# Side-chain replacements in a minibinder for nucleoside diphosphate kinase regulator

The target was bacterial nucleoside diphosphate kinase regulator.

Target sequence: MTNRTIHITAPDMERLRTLIADLGGGPRGGGGGGSGDDRDRPYLAVLTTELARAVVVGQDEIPPDVVTMNSRVRLRDGRRTWIMTLVFPENADPEEGCISVLAPLGAAILGCRVGQSVRFRVPGGEERSCDILNILYQPEAAGDLHL

Starting minibinder: MDRVLERFYEMFYEIMDENDIDFTEEEADEFFEKFRKSSLYKFLEENDDDDDVYFYAKIYAWIDVFLFRLLLRKKR

A model of the two together, with the target as the first chain:
Amino acid sequence: MTNRTIHITAPDMERLRTLIADLGGGPRGGGGGGSGDDRDRPYLAVLTTELARAVVVGQDEIPPDVVTMNSRVRLRDGRRTWIMTLVFPENADPEEGCISVLAPLGAAILGCRVGQSVRFRVPGGEERSCDILNILYQPEAAGDLHL
Amino acid sequence: MDRVLERFYEMFYEIMDENDIDFTEEEADEFFEKFRKSSLYKFLEENDDDDDVYFYAKIYAWIDVFLFRLLLRKKR
């Protein structure tokens, strides 16, 4: 469980909100009689919750130690380290280490900083954690602002 | 059945059930065959430790691709 604030770039936030809306999620105010069923899928729930507490910052103002969309990140699970790239779902490619932001681990690391531990839930109800060791590539820091 | 496939199938059905995802036998069979041919499956088979966060994350990522494709189909 995390109560910490995450930081997300304005372009990433806009694309993420569109993604959630396209999949039938996102915040809905009271409307007609069906107003209680948005964000009811676990698949969308983690990301939706994380975005609700995010602070939006400009692309040129995001610190280089924050995980942004398309960042390449080294993670550690106690004994094992590995590299993943955080991507939008249409670019997911597990063989190439491109992991969707909708996956529990992806949603958990978005907007977090190097040095933080994140927790996420695996199928079967177990909560697991891993550490963000370093960012190998952050598009914003590299000047790649059109990904 | 080897332990990698057993874990993969358990996670697959649990994720589909948790999210109320409908799919056909043909869709599932095609997806399972793709996983069995993947380099990830071969790697996991050789390094069989299914309690590792790395293994959970990679298996979930495979299933996530299938889940996302099905969700998009329902939108259309």

All structures and binding effects described here are predictions, and none was measured.

## Isoleucine for Ser38, glutamate for Asp64

The first candidate, with isoleucine in place of the binder's Ser38 and glutamate in place of Asp64, was strongly disfavored by the calculation against the starting design, which remained the baseline. Ser38, in a loop, had hydrogen-bonded to the target's Glu95, and Asp64, on helix 4, to the target's Tyr43 and Ser100. Isoleucine has no hydroxyl and glutamate reaches farther than aspartate, so either could have hurt. No reliable bound arrangement emerged.

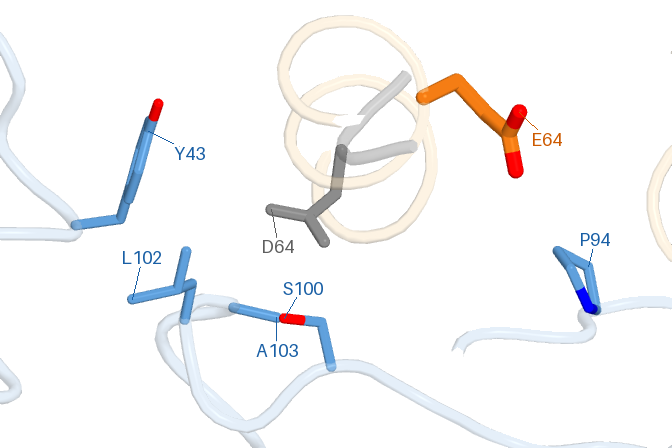
Glutamate in place of Asp64 near target Tyr43, Ser100 and Leu102, with the old side chain gray, the new one orange and target residues blue. The close-ups each come from a single predicted structure, whose polar contacts are dashed; the text follows the consensus of the predictions, so the two can differ.

## Tyrosine for Asn19, serine for Phe68

Tyrosine in place of Asn19, with serine in place of Phe68, made a poorer predicted binder. On helix 1, tyrosine still touched the target's Pro42 and Tyr43 but lost asparagine's hydrogen bonds there. On helix 4, Phe68 had lain against the target's Leu19, Leu23, Pro89 and Glu90, whereas little serine reached only Pro89. Both losses plausibly mattered.

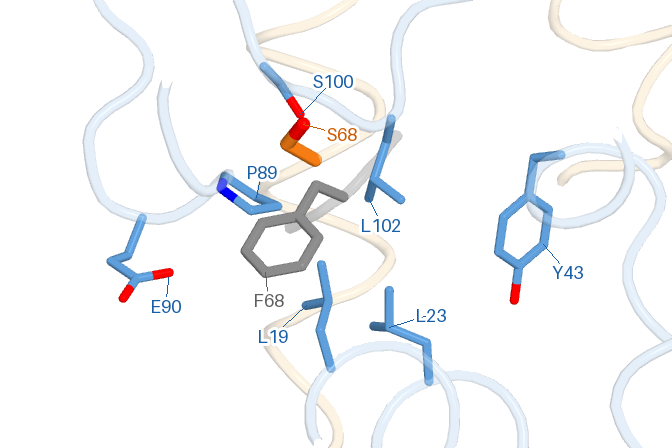
Serine in place of Phe68, with target Leu19, Leu23, Pro89 and Glu90.

## Isoleucine for Val53, asparagine for Leu67

With isoleucine in place of Val53 and asparagine in place of Leu67, both on helix 4, the modelled interface deteriorated. Isoleucine lost valine's contact with the target's Trp82 and its backbone hydrogen bond to the target's Asp77. Polar asparagine gave up leucine's packing on the target's Tyr43, and the binder's Asp64 lost hold of that tyrosine too. The two effects could not be separated.

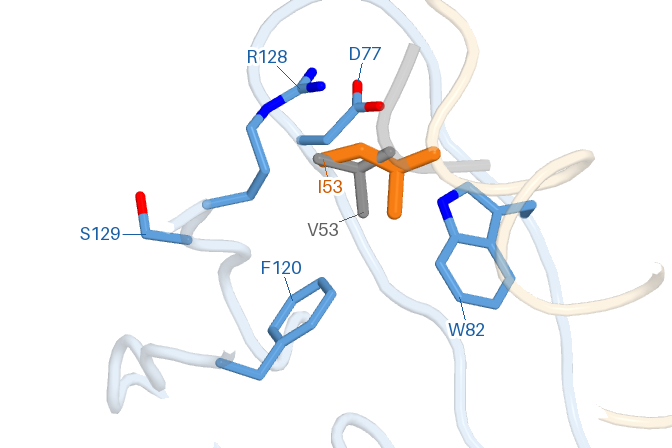
Isoleucine in place of Val53, with target Asp77, Trp82, Phe120 and Arg128.

## Valine for Met11 and Lys74

A candidate with valine in place of both Met11 and Lys74 scored about level with the baseline and was not kept. At position 11, on helix 1, valine rested on the target's Pro123 as methionine had. Removing Lys74 ended a like-charge encounter with the target's Arg41, but helix 1 contacts lost elsewhere may have offset any benefit.

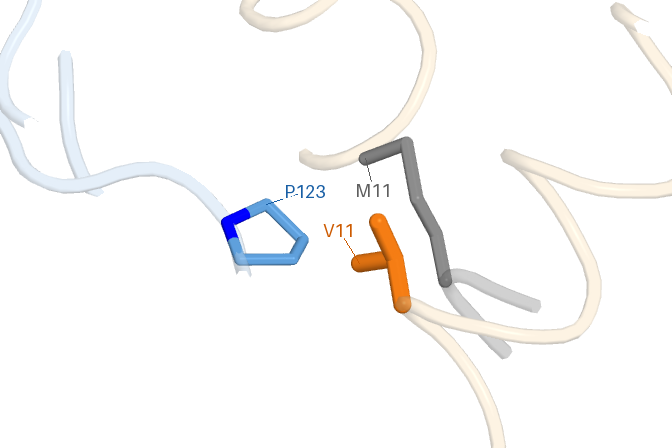
Valine in place of Met11, beside target Pro123.

## Isoleucine for Asn19 and Leu67

Isoleucine in place of both Asn19 and Leu67 left the modelled interaction essentially unchanged, and the baseline stayed. Both new side chains lay against the target's Tyr43. Asparagine's hydrogen bonds to the target's Arg41 and Tyr43 disappeared, which suggested that they were dispensable, at least with nonpolar packing around the tyrosine preserved.

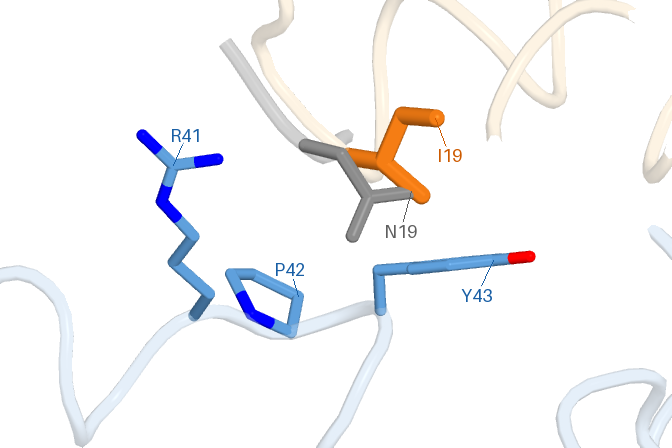
Isoleucine in place of Asn19, with target Arg41, Pro42 and Tyr43.

## Proline for Asp64, isoleucine for Lys75

Proline in place of Asp64 and isoleucine in place of Lys75 gave a much poorer predicted binder, with no trustworthy placement on the target. Proline cannot reproduce aspartate's hydrogen bonds to the target's Tyr43 and Ser100, and it tends to disrupt helices. Lys75, near the binder's end, had touched the target's Asp22, so its loss could also have contributed.

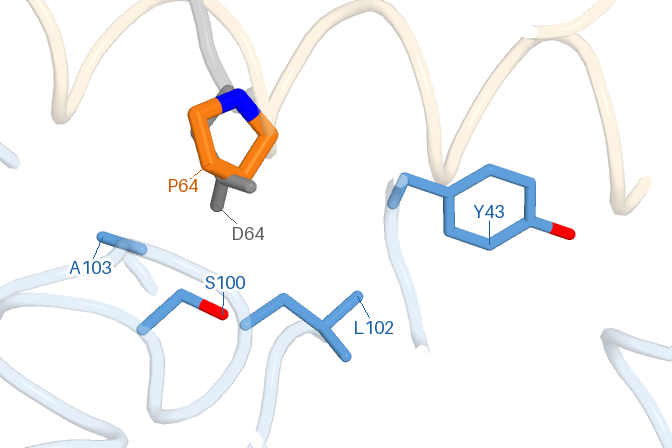
Proline in place of Asp64, with target Tyr43, Ser100, Leu102 and Ala103.

## Asparagine for Leu40, methionine for Asp64

The calculation heavily disfavored asparagine in place of Leu40 combined with methionine in place of Asp64. Leu40, on helix 3, had bonded to the target's Glu95 through its backbone, which asparagine could in principle also do. Methionine offered no carboxylate to the target's Tyr43 and Ser100, making it the likelier cause, although the complex was too uncertain to show new contacts.

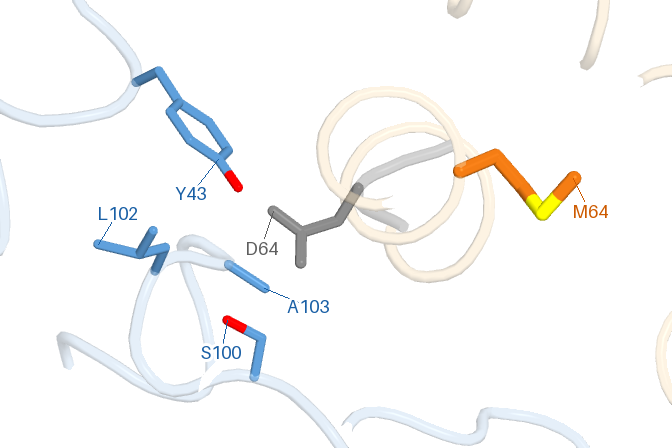
Methionine in place of Asp64, laid onto the earlier design's pose near target Tyr43 and Ser100.

## Alanine for Asp64

With only alanine in place of Asp64, the candidate scored far below the baseline, and its position on the target was uncertain. Alanine is small and suits helices, so crowding or helix disruption was an unlikely explanation. The result pointed to the missing carboxylate, which had accepted hydrogen bonds from the target's Tyr43 and Ser100. That loss alone could account for the earlier results involving this position.

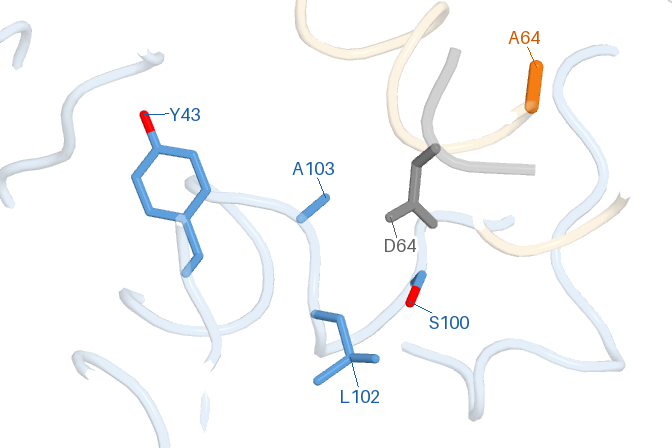
Alanine in place of Asp64, with target Tyr43, Ser100, Leu102 and Ala103.

## Threonine for Leu40

Threonine in place of Leu40 made the modelled interaction stronger, and this candidate became the baseline. Leucine had engaged the target's Glu95 only through its backbone. Threonine kept that hydrogen bond and added one from its side chain. A short hydroxyl-bearing residue probably suited this spot because it could donate to the carboxylate already held beside the backbone.

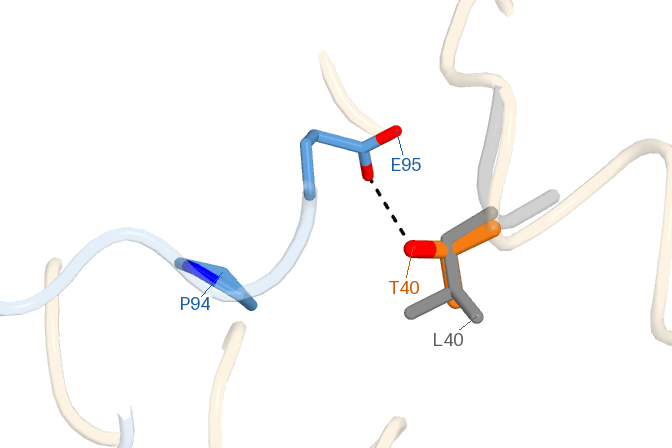
Threonine in place of Leu40, with target Pro94 and Glu95.

## Alanine for Ser39

Alanine in place of Ser39 scored much like the new baseline and was not adopted. Serine had bonded to the target's Glu95 through both backbone and side chain, while alanine made only marginal contact. The binder's neighboring Ser38 and Thr40 may have sufficed to hold the glutamate.

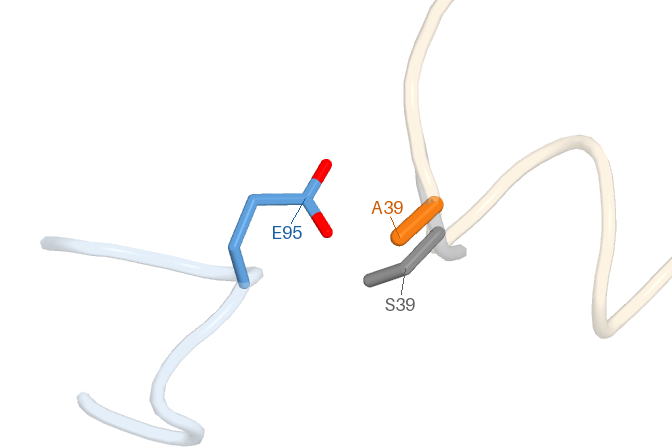
Alanine in place of Ser39, beside target Glu95.

## Tryptophan for Tyr54

Putting tryptophan in place of Tyr54 produced a far poorer predicted binder. Tyrosine, early in helix 4, had packed against the target's Arg80 and Trp82. The larger indole may not have fitted there, but without a dependable model of the complex this remained a guess.

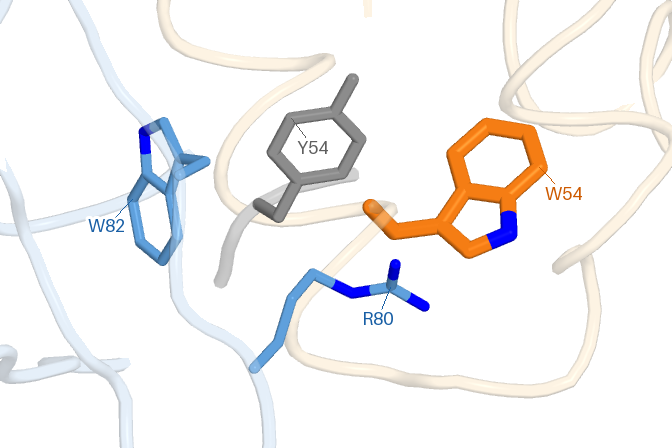
Tryptophan in place of Tyr54, laid onto the earlier design's pose near target Arg80 and Trp82.

## Arginine for Thr40, tryptophan for Asp49

With arginine in place of Thr40 and tryptophan in place of Asp49, the modelled interface deteriorated sharply. Despite its positive charge, arginine lost threonine's bonds to the target's Glu95 and lay against Pro94 instead. Tryptophan traded the loop aspartate's salt bridge with the target's Arg79 for packing on Arg80. The binder's Lys58 and Trp62 also lost hydrogen bonds to the target's Pro94 and Glu95, respectively. Nonspecific packing apparently could not make up for these polar losses.

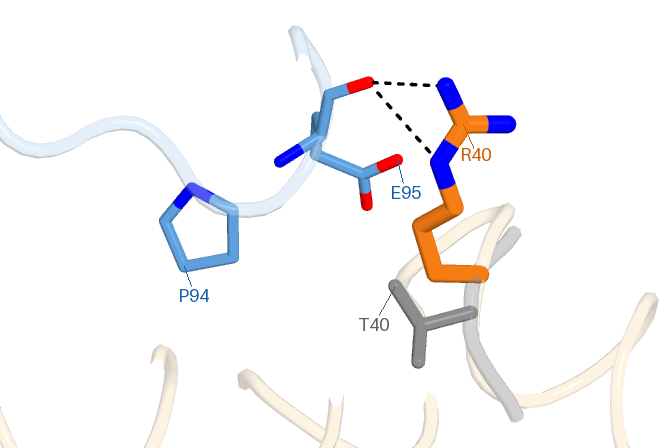
Arginine in place of Thr40, with target Pro94 and Glu95.

## Tryptophan for Tyr56, leucine for Phe68

Tryptophan in place of Tyr56, together with leucine in place of Phe68, weakened the modelled interaction. Position 56 kept its contact with the target's Val122 but lost Arg128. Leucine touched the target's Pro89 and Leu102 but no longer Leu23 or Glu90. As with serine, this hinted that a ring covered the patch better, though neither replacement at 68 was tested alone.

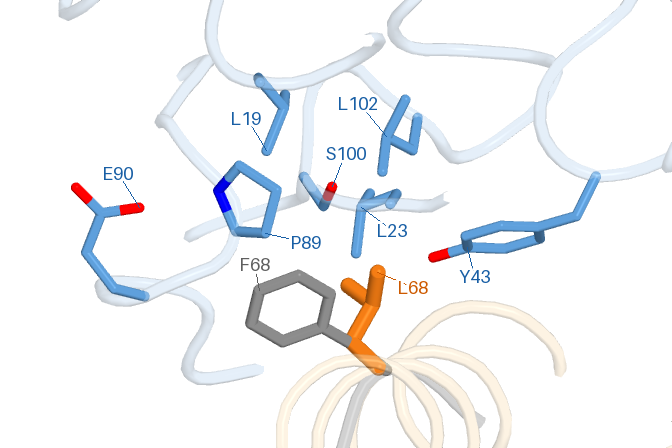
Leucine in place of Phe68, with target Leu23, Pro89, Glu90 and Leu102.

## Serine for Asp64, methionine for Leu67

The candidate carrying serine in place of Asp64 and methionine in place of Leu67 fell far below the baseline in the calculation, with no credible binding geometry. Both original residues had contacted the target's Tyr43. Serine can hydrogen-bond, but being shorter and uncharged it was probably no substitute for aspartate. Methionine's contribution was unknown.

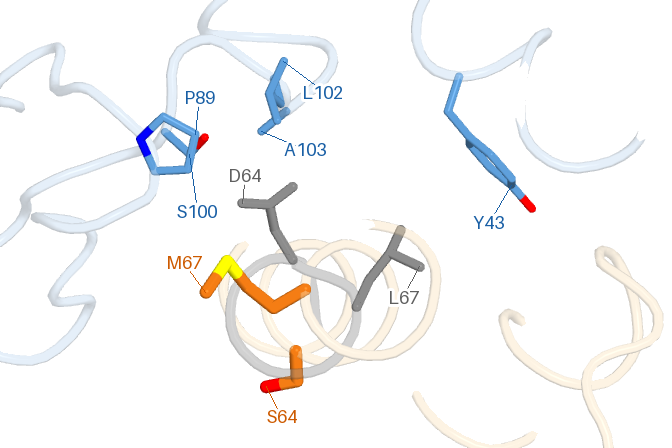
Serine in place of Asp64 and methionine in place of Leu67, with target Tyr43, Pro89 and Ser100.

## Tyrosine for Phe68, alanine for Lys75

Tyrosine in place of Phe68 and alanine in place of Lys75 improved the modelled interface, and both joined Thr40 in the baseline. Tyrosine preserved the ring's packing on the target's Leu23, Pro89 and Glu90, with no new hydrogen bond evident. Alanine gave up lysine's salt bridge and only grazed the target's Asp22. These contacts did not explain the gain, and neither replacement could be credited alone.

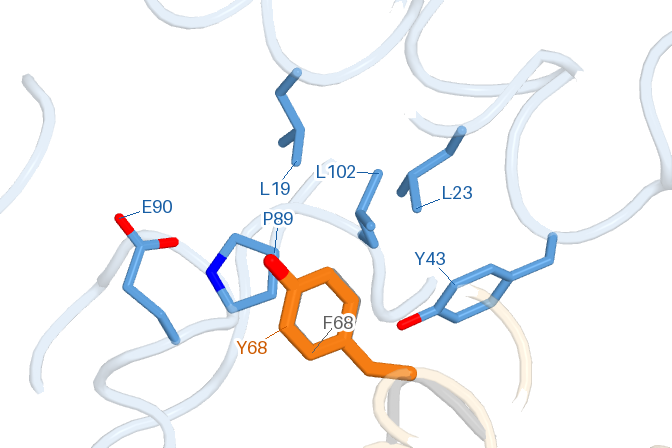
Tyrosine in place of Phe68, with target Leu23, Pro89 and Glu90.

## Arginine for Glu14, glycine for Asp52

Arginine in place of Glu14 and glycine in place of Asp52 were neither favored nor disfavored by the calculation, and were not kept. Arginine maintained helix 1's contact with the target's Pro123 and also touched Gly124. Glycine removed a salt bridge to the target's Arg80, but also a likely repulsion from the target's Asp77. The binder's Asp50 paired with that arginine instead, perhaps compensating.

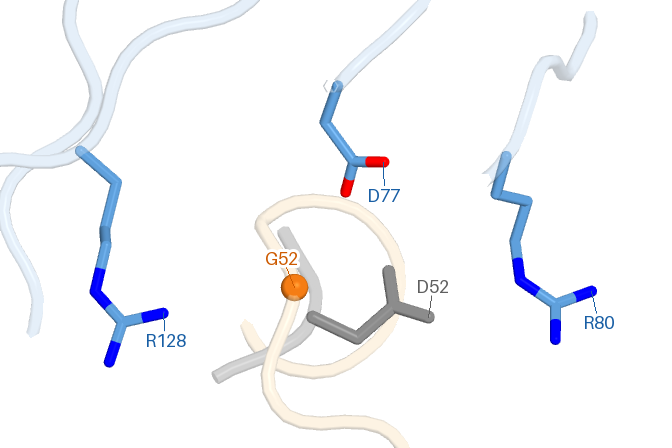
Glycine in place of Asp52, with target Asp77, Arg80 and Arg128.

## Isoleucine for Leu71

With isoleucine in place of Leu71, predicted binding hardly moved, and leucine stayed. This helix 4 position kept its contact with the target's Tyr43 while exchanging Arg41 for Leu23, suggesting that either nonpolar shape could serve.

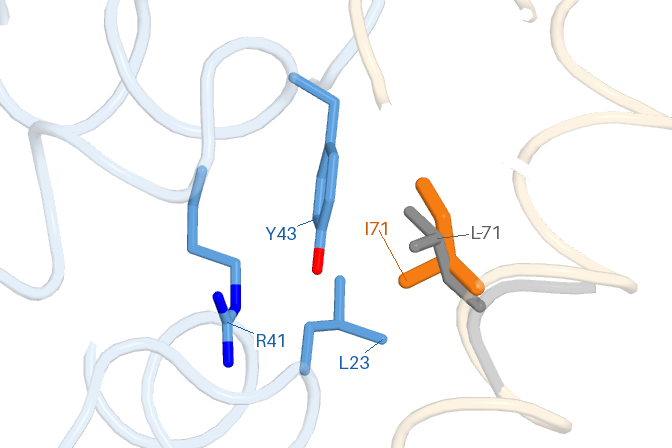
Isoleucine in place of Leu71, with target Leu23, Arg41 and Tyr43.

## The final design

The best design carried threonine in place of Leu40, tyrosine in place of Phe68 and alanine in place of Lys75. It was a far better predicted binder than the start, with a confidently modelled interface.

Final sequence: MDRVLERFYEMFYEIMDENDIDFTEEEADEFFEKFRKSSTYKFLEENDDDDDVYFYAKIYAWIDVFLYRLLLRKAR

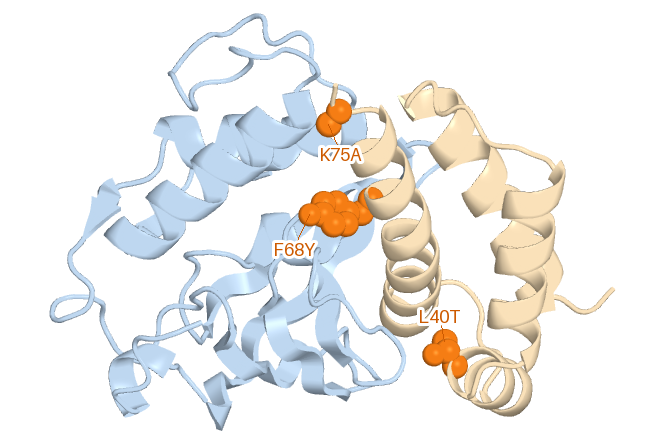
The whole final complex, with the target pale blue, the binder pale orange and side chains that differ from the start as orange spheres.

## What the predictions favor against this target

Helix 4 carried most of the modelled interface. The predictions most clearly favored aspartate at binder position 64, hydrogen-bonded to the target's Tyr43. They also favored short hydrogen-bond donors around the target's Glu95, particularly threonine at binder position 40, although the neighboring Ser39 was replaceable.

Around these polar anchors, the preferred binder had tyrosine at 54 against the target's Arg80 and Trp82, and an aromatic ring at 68 over the target's Leu23, Pro89 and Glu90. Leucine or isoleucine at binder positions 67 and 71 suited the target's Tyr43. The binder's Tyr60, Ala61, Trp62 and Val65 added packing around the target's prolines but were never varied. Binder positions 11, 14, 19, 52 and 74 tolerated change in the pairs tested, and Lys75's salt bridge appeared unnecessary.

The calculations argued most strongly against replacing the binder's Asp64 or enlarging its Tyr54 to tryptophan. With less certainty, because these replacements came in pairs, they also argued against arginine at binder position 40, tryptophan at 49 or 56, isoleucine at 53, asparagine at 67 and loss of the ring at 68.